Designing a minibinder against an aphid DUF4806 protein

A surface rich in lysine, arginine and amide side chains is awkward to bind, because water already satisfies these groups and a partner must repay the cost of displacing it. That is the problem on this largely helical site of a DUF4806 domain-containing protein from Aphidinae.

The target sequence is: MQEKMYEKLCDHTTSVNTGEDMFENVLMCIDNDECLNEMEEKLVSDMSHRKKVIKELARLRGQTLSETVRKIMQALFTDDLLTKYSYIGFKGKKNFSTLQICSIIFESIRQMKPFSAVPNVEVEKPLKNWMAQASNRIKKTVEKKVLTSDTNSI

The starting 63-residue binder is: NEDDEELDFEEMADLMSPLLNKLSYDDEDKAFEIIGNEPLTKKEFKKKYKKAIKKFEKKLLAQ

Modelled complex:
């Protein structure tokens, strides 16, 4: 049971590649809806795991709120997954704001001393911005590969 | 007529791509602050987008 879910929650290859970096790295990049649903269910049912995720995200503090939100979002989600969501679920996209992991992001930021009194609306802004640019970041990566490939091939 | 059509946040983000592609992530958030989070008509967006371009003009010239 644990070996399959353990590989989703902890990338042993990544840990080996970084050496002694993160032997307890439980943050995994969530890249599909099935993985997100499993995370959501565990966050509801396992309060110990929930607290551990909050603690790990709180370690991702940057110098600014915007940088902090960006670091957290980059650690948690691929852009491919994020293109399926909007903050409130507009135009057929899934609602990010109702997810347990969204609540945990806010909880983690509140544990960071510089940001403990920041209103939720100020956290929502960089979240919305990062999500709204997910499609553009994917497009930028594809365009860069196409230009490099075309130049080398032709 | 078309200038009175509202753009939602994701539509505005797509239209901002030429500017945002030239900025750091921190400056992207500052550009979004100029545009705001509320829906804008195309006319209102064009005005705010011009303001954003002007704010970052020096960084754009350095590229």

All structures and binding changes here are computed by a model, not measured. Each variant is made from the best design so far, the baseline. Mutations are always in the binder, and residues numbered above 63 belong to the target.

The takeaway for leucine in place of Ser17 is that predicted binding deteriorates. The serine, on the binder's first helix, hydrogen-bonds to the target's Asn136. Leucine cannot do that, which may explain the loss, though the variant cannot be placed reliably.

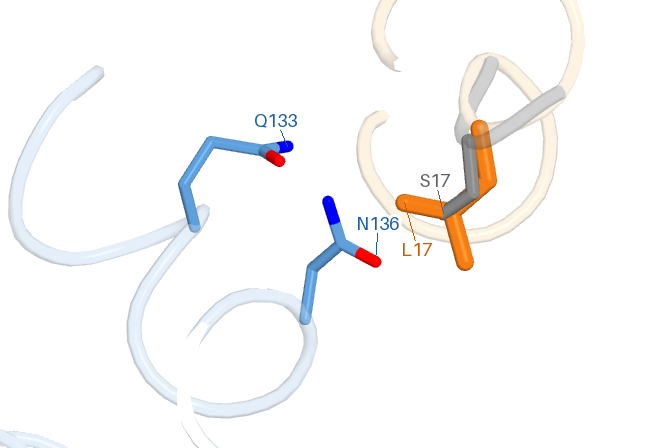
Leucine (orange) replaces Ser17 (gray) near the target's Gln133 and Asn136 (blue). In every panel, a dashed line is a polar contact in that particular model; only those that persist from model to model count as bonds in the text.

By the model's reckoning, leucine in place of Asp29 makes a far weaker binder than the baseline. This second-helix aspartate hydrogen-bonds to the target's Ser66 and Asn129. No dependable arrangement emerges with leucine, which presumably leaves those polar partners unsatisfied.

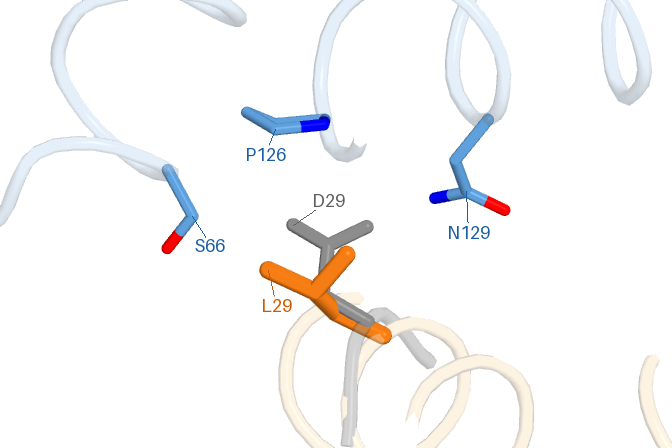
Leucine replaces Asp29 near the target's Ser66, Pro126 and Asn129.

Here proline in place of Asp8 lowers predicted binding. From the loop before the first helix, the aspartate rests against the target's Phe90 and forms a salt bridge with Lys91. The variant's placement is uncertain, so either lost charge or a constrained backbone could be responsible.

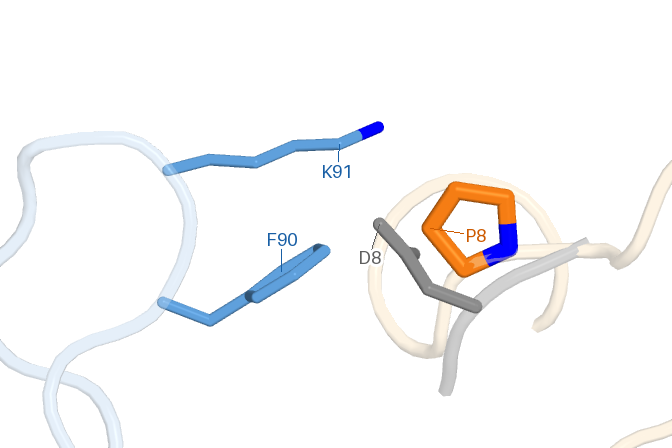
Proline replaces Asp8, overlaid on the earlier pose beside the target's Phe90 and Lys91.

With lysine in place of Asn21, the binder is predicted to underperform the baseline. The first-helix asparagine hydrogen-bonds to the target's Asn136 and lies against Lys140. Repulsion between the lysines is plausible, but there is no trustworthy structure to confirm it.

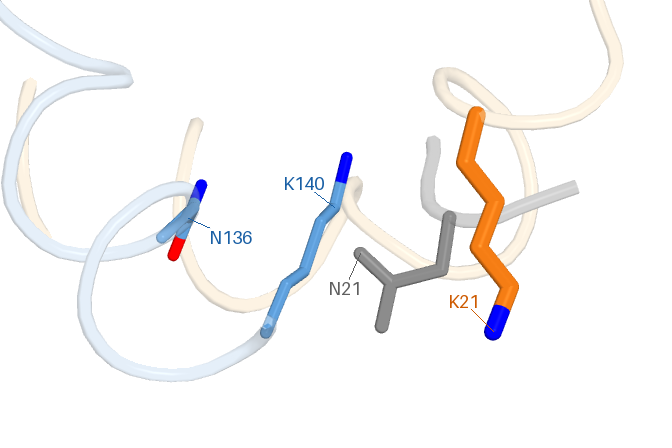
Lysine replaces Asn21 near the target's Asn136 and Lys140.

Isoleucine in place of both Glu11 and Phe32 is flagged as a possible loss of computed affinity. First-helix Glu11 pairs with the target's Lys91, while second-helix Phe32 covers Asn129 and Gln133. The modelled complex becomes unreliable, and neither mutation can be blamed alone.

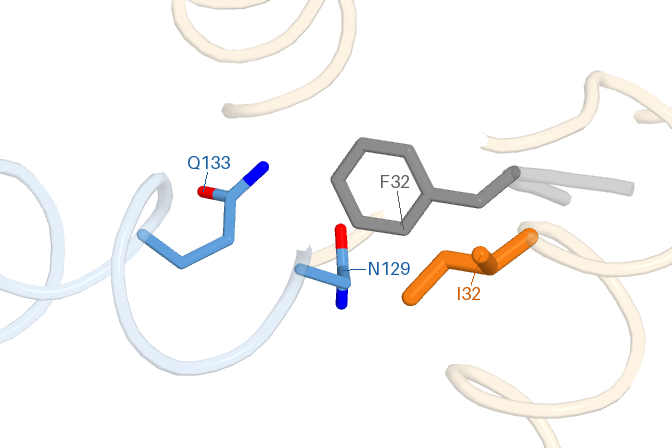
Isoleucine replaces Phe32 near the target's Asn129 and Gln133.

For aspartate in place of Glu11, the upshot is that predicted binding holds steady. The shorter acid still reaches the target's Lys91, suggesting some latitude in length. The starting design remains the baseline.

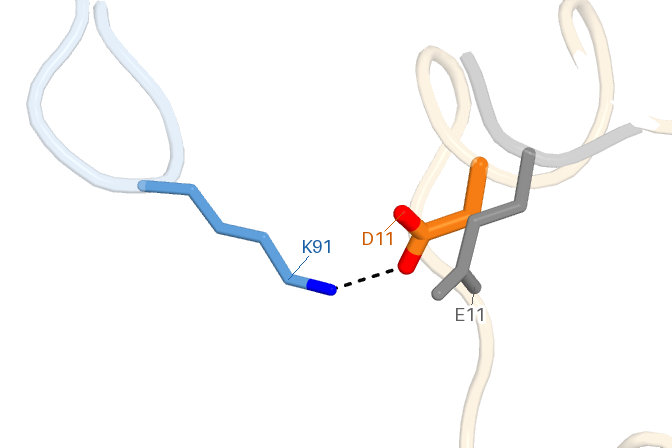
Aspartate replaces Glu11 beside the target's Lys91.

As the model sees it, glutamine in place of Glu10 makes a far stronger binder. On the first helix, glutamate forms a salt bridge with the target's Lys93, whereas glutamine settles against Ala132 and hydrogen-bonds to its backbone. Elsewhere, binder Asp29 meets Pro126 and Glu33 pairs with Lys125. An amide can donate a hydrogen bond, and a backbone anchor may seat the helix better than an exposed ion pair. This becomes the baseline.

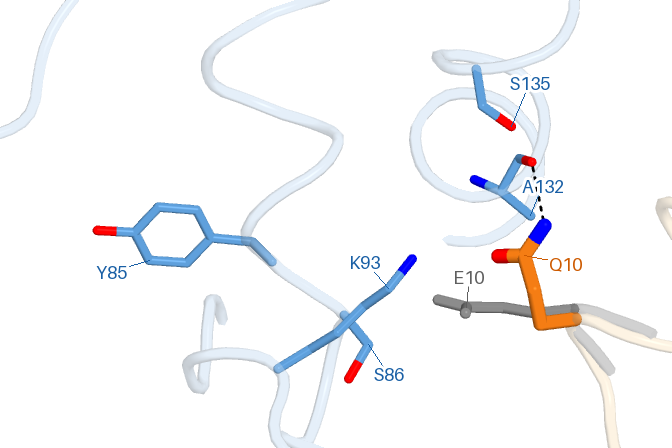
Glutamine replaces Glu10 near the target's Lys93, Ala132 and Ser135.

Here leucine in place of Phe9, with glycine in place of Glu11, lowers modelled binding. Leucine keeps the first-helix ring's contacts with the target's Lys128 and Ala132, but glycine gives up the Lys91 salt bridge and may loosen the helix. Binder Ala13 and Asp14 gain hydrogen bonds to Asn136, while Asn21 loses its bond there and Asp29 its bond to Ser66. The mutations' effects cannot be separated.

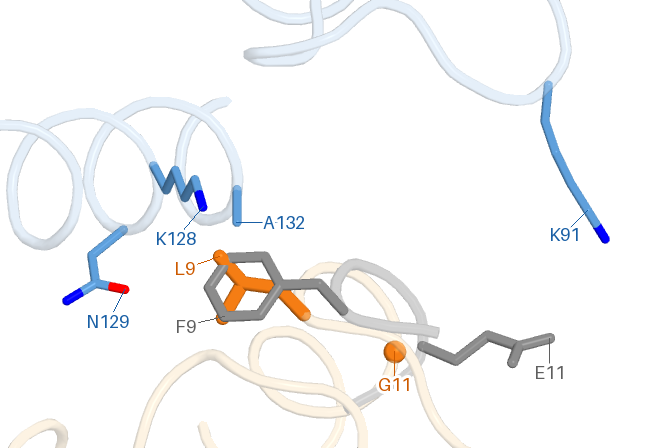
Leucine and glycine replace Phe9 and Glu11 near the target's Lys91, Lys128 and Ala132.

With lysine in place of Glu57, the binder roughly matches the baseline in predicted binding. Neither side chain at this third-helix position engages the target consistently, and the baseline stays unchanged.

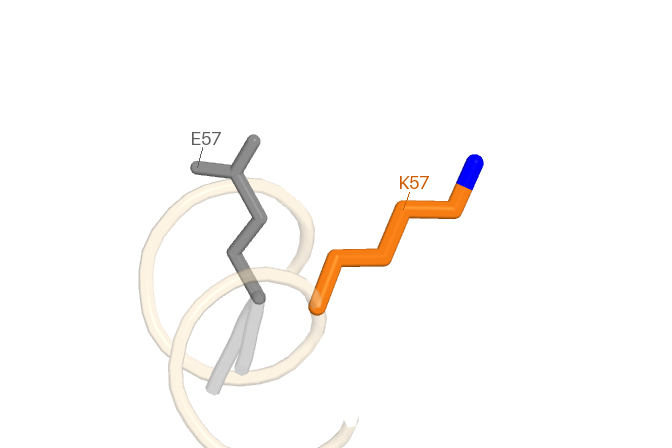
Lysine replaces Glu57, with no target residue nearby.

Methionine in place of Leu19 registers as a possible gain in computed affinity. Neither first-helix residue makes lasting contact with the target, so direct interactions do not explain it. Nearby Ser17 gains a hydrogen bond to the target's Gln133 and contact with Asn136, perhaps through a shift of the helix. The methionine is carried forward.

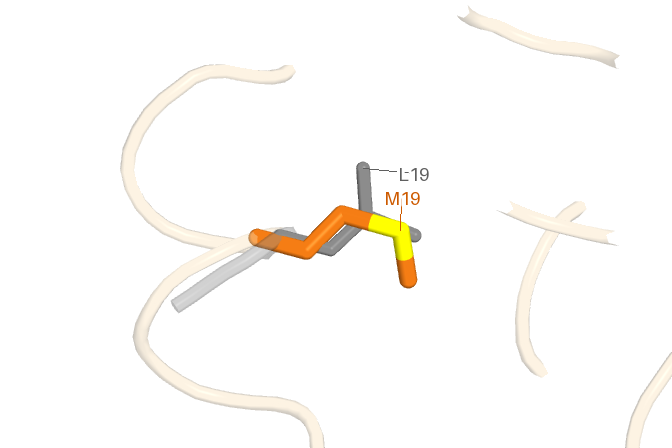
Methionine replaces Leu19, with no target residue nearby.

The takeaway for aspartate in place of Tyr25 is weaker predicted binding. The second-helix ring lies against the target's Arg70 and Trp130. Aspartate forms a salt bridge with Arg70 but abandons Trp130. Binder Asp29 also turns to Arg70, losing Pro126 and Asn129, while Asp26 loses its own bridge. The extra acid seems merely to reshuffle ion pairs at the expense of aromatic packing.

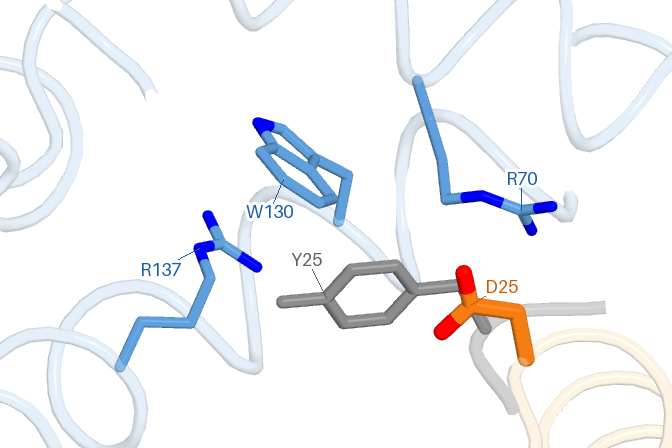
Aspartate replaces Tyr25 near the target's Arg70, Trp130 and Arg137.

By the model's reckoning, tyrosine in place of Asn37, with lysine in place of Glu57, gives a stronger binder. The loop asparagine only grazes the target's Lys125 and Lys128. Tyrosine lies against both and against Asn129, to which it hydrogen-bonds, although binder Phe9 slips off Asn129 and Asp29 off Pro126. Lys57 remains out of contact and was neutral alone, so the gain probably comes from the ring, which suits the lysines' hydrocarbon stems. Both mutations are kept.

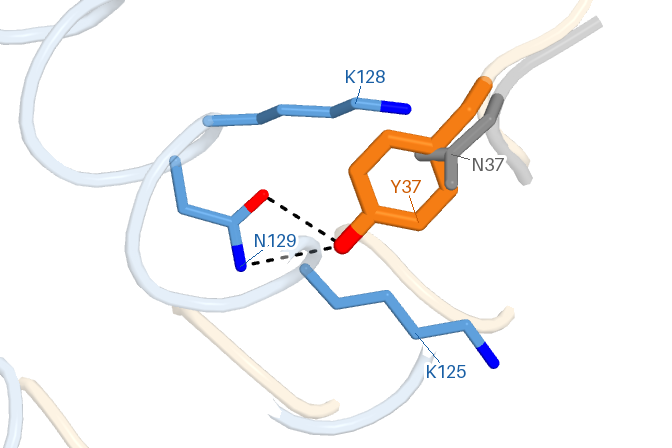
Tyrosine replaces Asn37 near the target's Lys125, Lys128 and Asn129.

Here asparagine in place of Phe9 sharply lowers predicted binding. Where the ring covers the target's Lys128 and Ala132, asparagine merely brushes Ala132. Binder Pro39 picks up Phe90, but Asp8 loses its Lys91 salt bridge and Gln10 its hold on Ala132. Hydrophobic bulk here apparently positions the neighbors too.

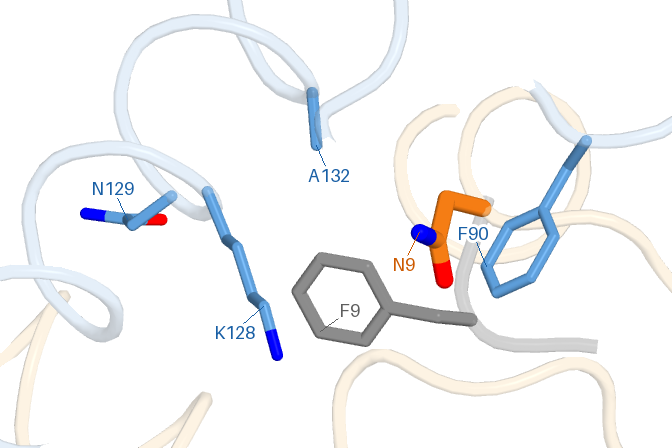
Asparagine replaces Phe9 near the target's Phe90, Lys128 and Ala132.

With isoleucine in place of Gln10 and asparagine in place of Asp29, the binder is predicted to fall far below the baseline. Isoleucine's side chain cannot hydrogen-bond to the target's Ala132. Asparagine might still bond to Ser66 and Asn129, but cannot keep the salt bridge Asp29 now makes with Arg70. No convincing complex results, and either mutation could be responsible.

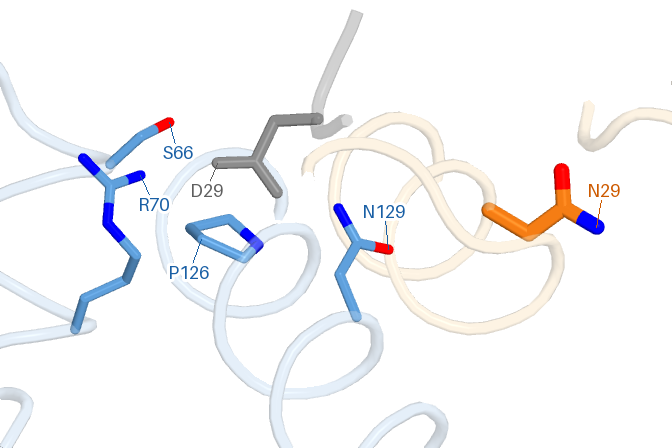
Asparagine replaces Asp29, overlaid on the earlier pose near the target's Ser66, Arg70 and Asn129.

Leucine in place of Asp26 is flagged as a possible large loss of computed affinity. This second-helix aspartate pairs with the target's Arg70. Losing that charge is the likely cause, although the model cannot settle where the variant sits.

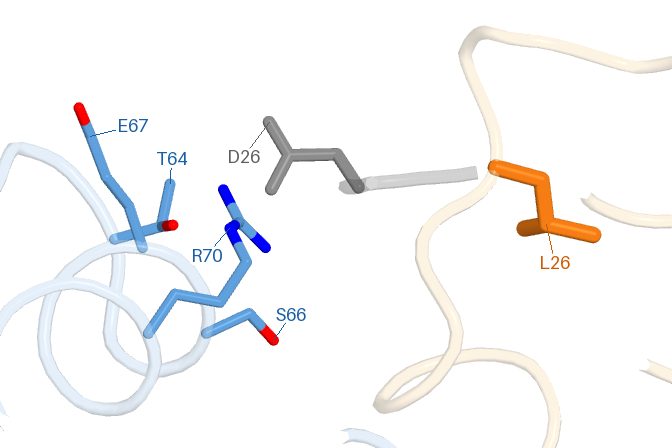
Leucine replaces Asp26, overlaid on the earlier pose near the target's Thr64, Glu67 and Arg70.

For asparagine in place of Glu11, the upshot is that predicted binding deteriorates badly. The salt bridge to the target's Lys91 becomes a hydrogen bond. Since similarly sized aspartate was tolerated on an earlier baseline, charge appears to be what matters.

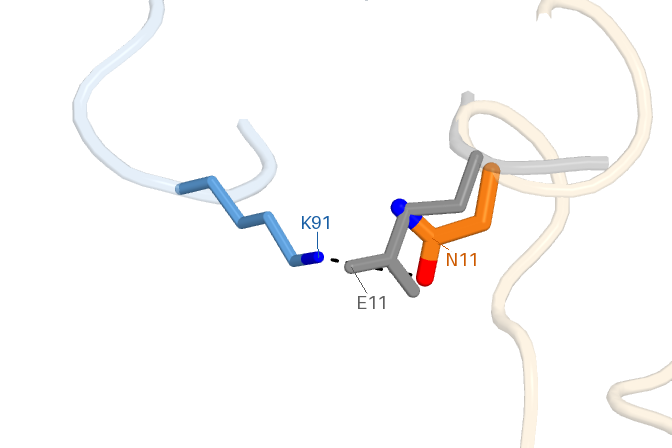
Asparagine replaces Glu11 beside the target's Lys91.

The best design carries Gln10, Met19, Tyr37 and Lys57. Its interface is modelled with confidence, and it is predicted to bind far better than the start.

Its sequence is: NEDDEELDFQEMADLMSPMLNKLSYDDEDKAFEIIGYEPLTKKEFKKKYKKAIKKFKKKLLAQ

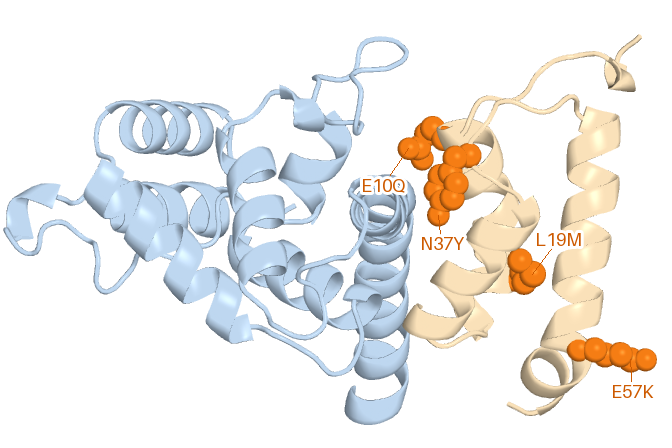
The final complex shows the target in pale blue, the binder in pale orange and the mutated side chains as orange spheres.

For this target, the predictions favor acids at binder positions 8 and 11, facing Lys91, and at 26 and 29, around Arg70. They favor neutral hydrogen-bonding groups at 10, 17 and 21, along the target's Ala132, Gln133 and Asn136. Aromatic rings at 9, 25, 37 and possibly 32 supply the packing, while methionine at 19 seems to help indirectly. They argue against neutralizing those acids, putting leucine at buried-looking polar contacts such as 17 and 29, trading rings for small polar residues, or bringing a lysine up against the target's Lys140.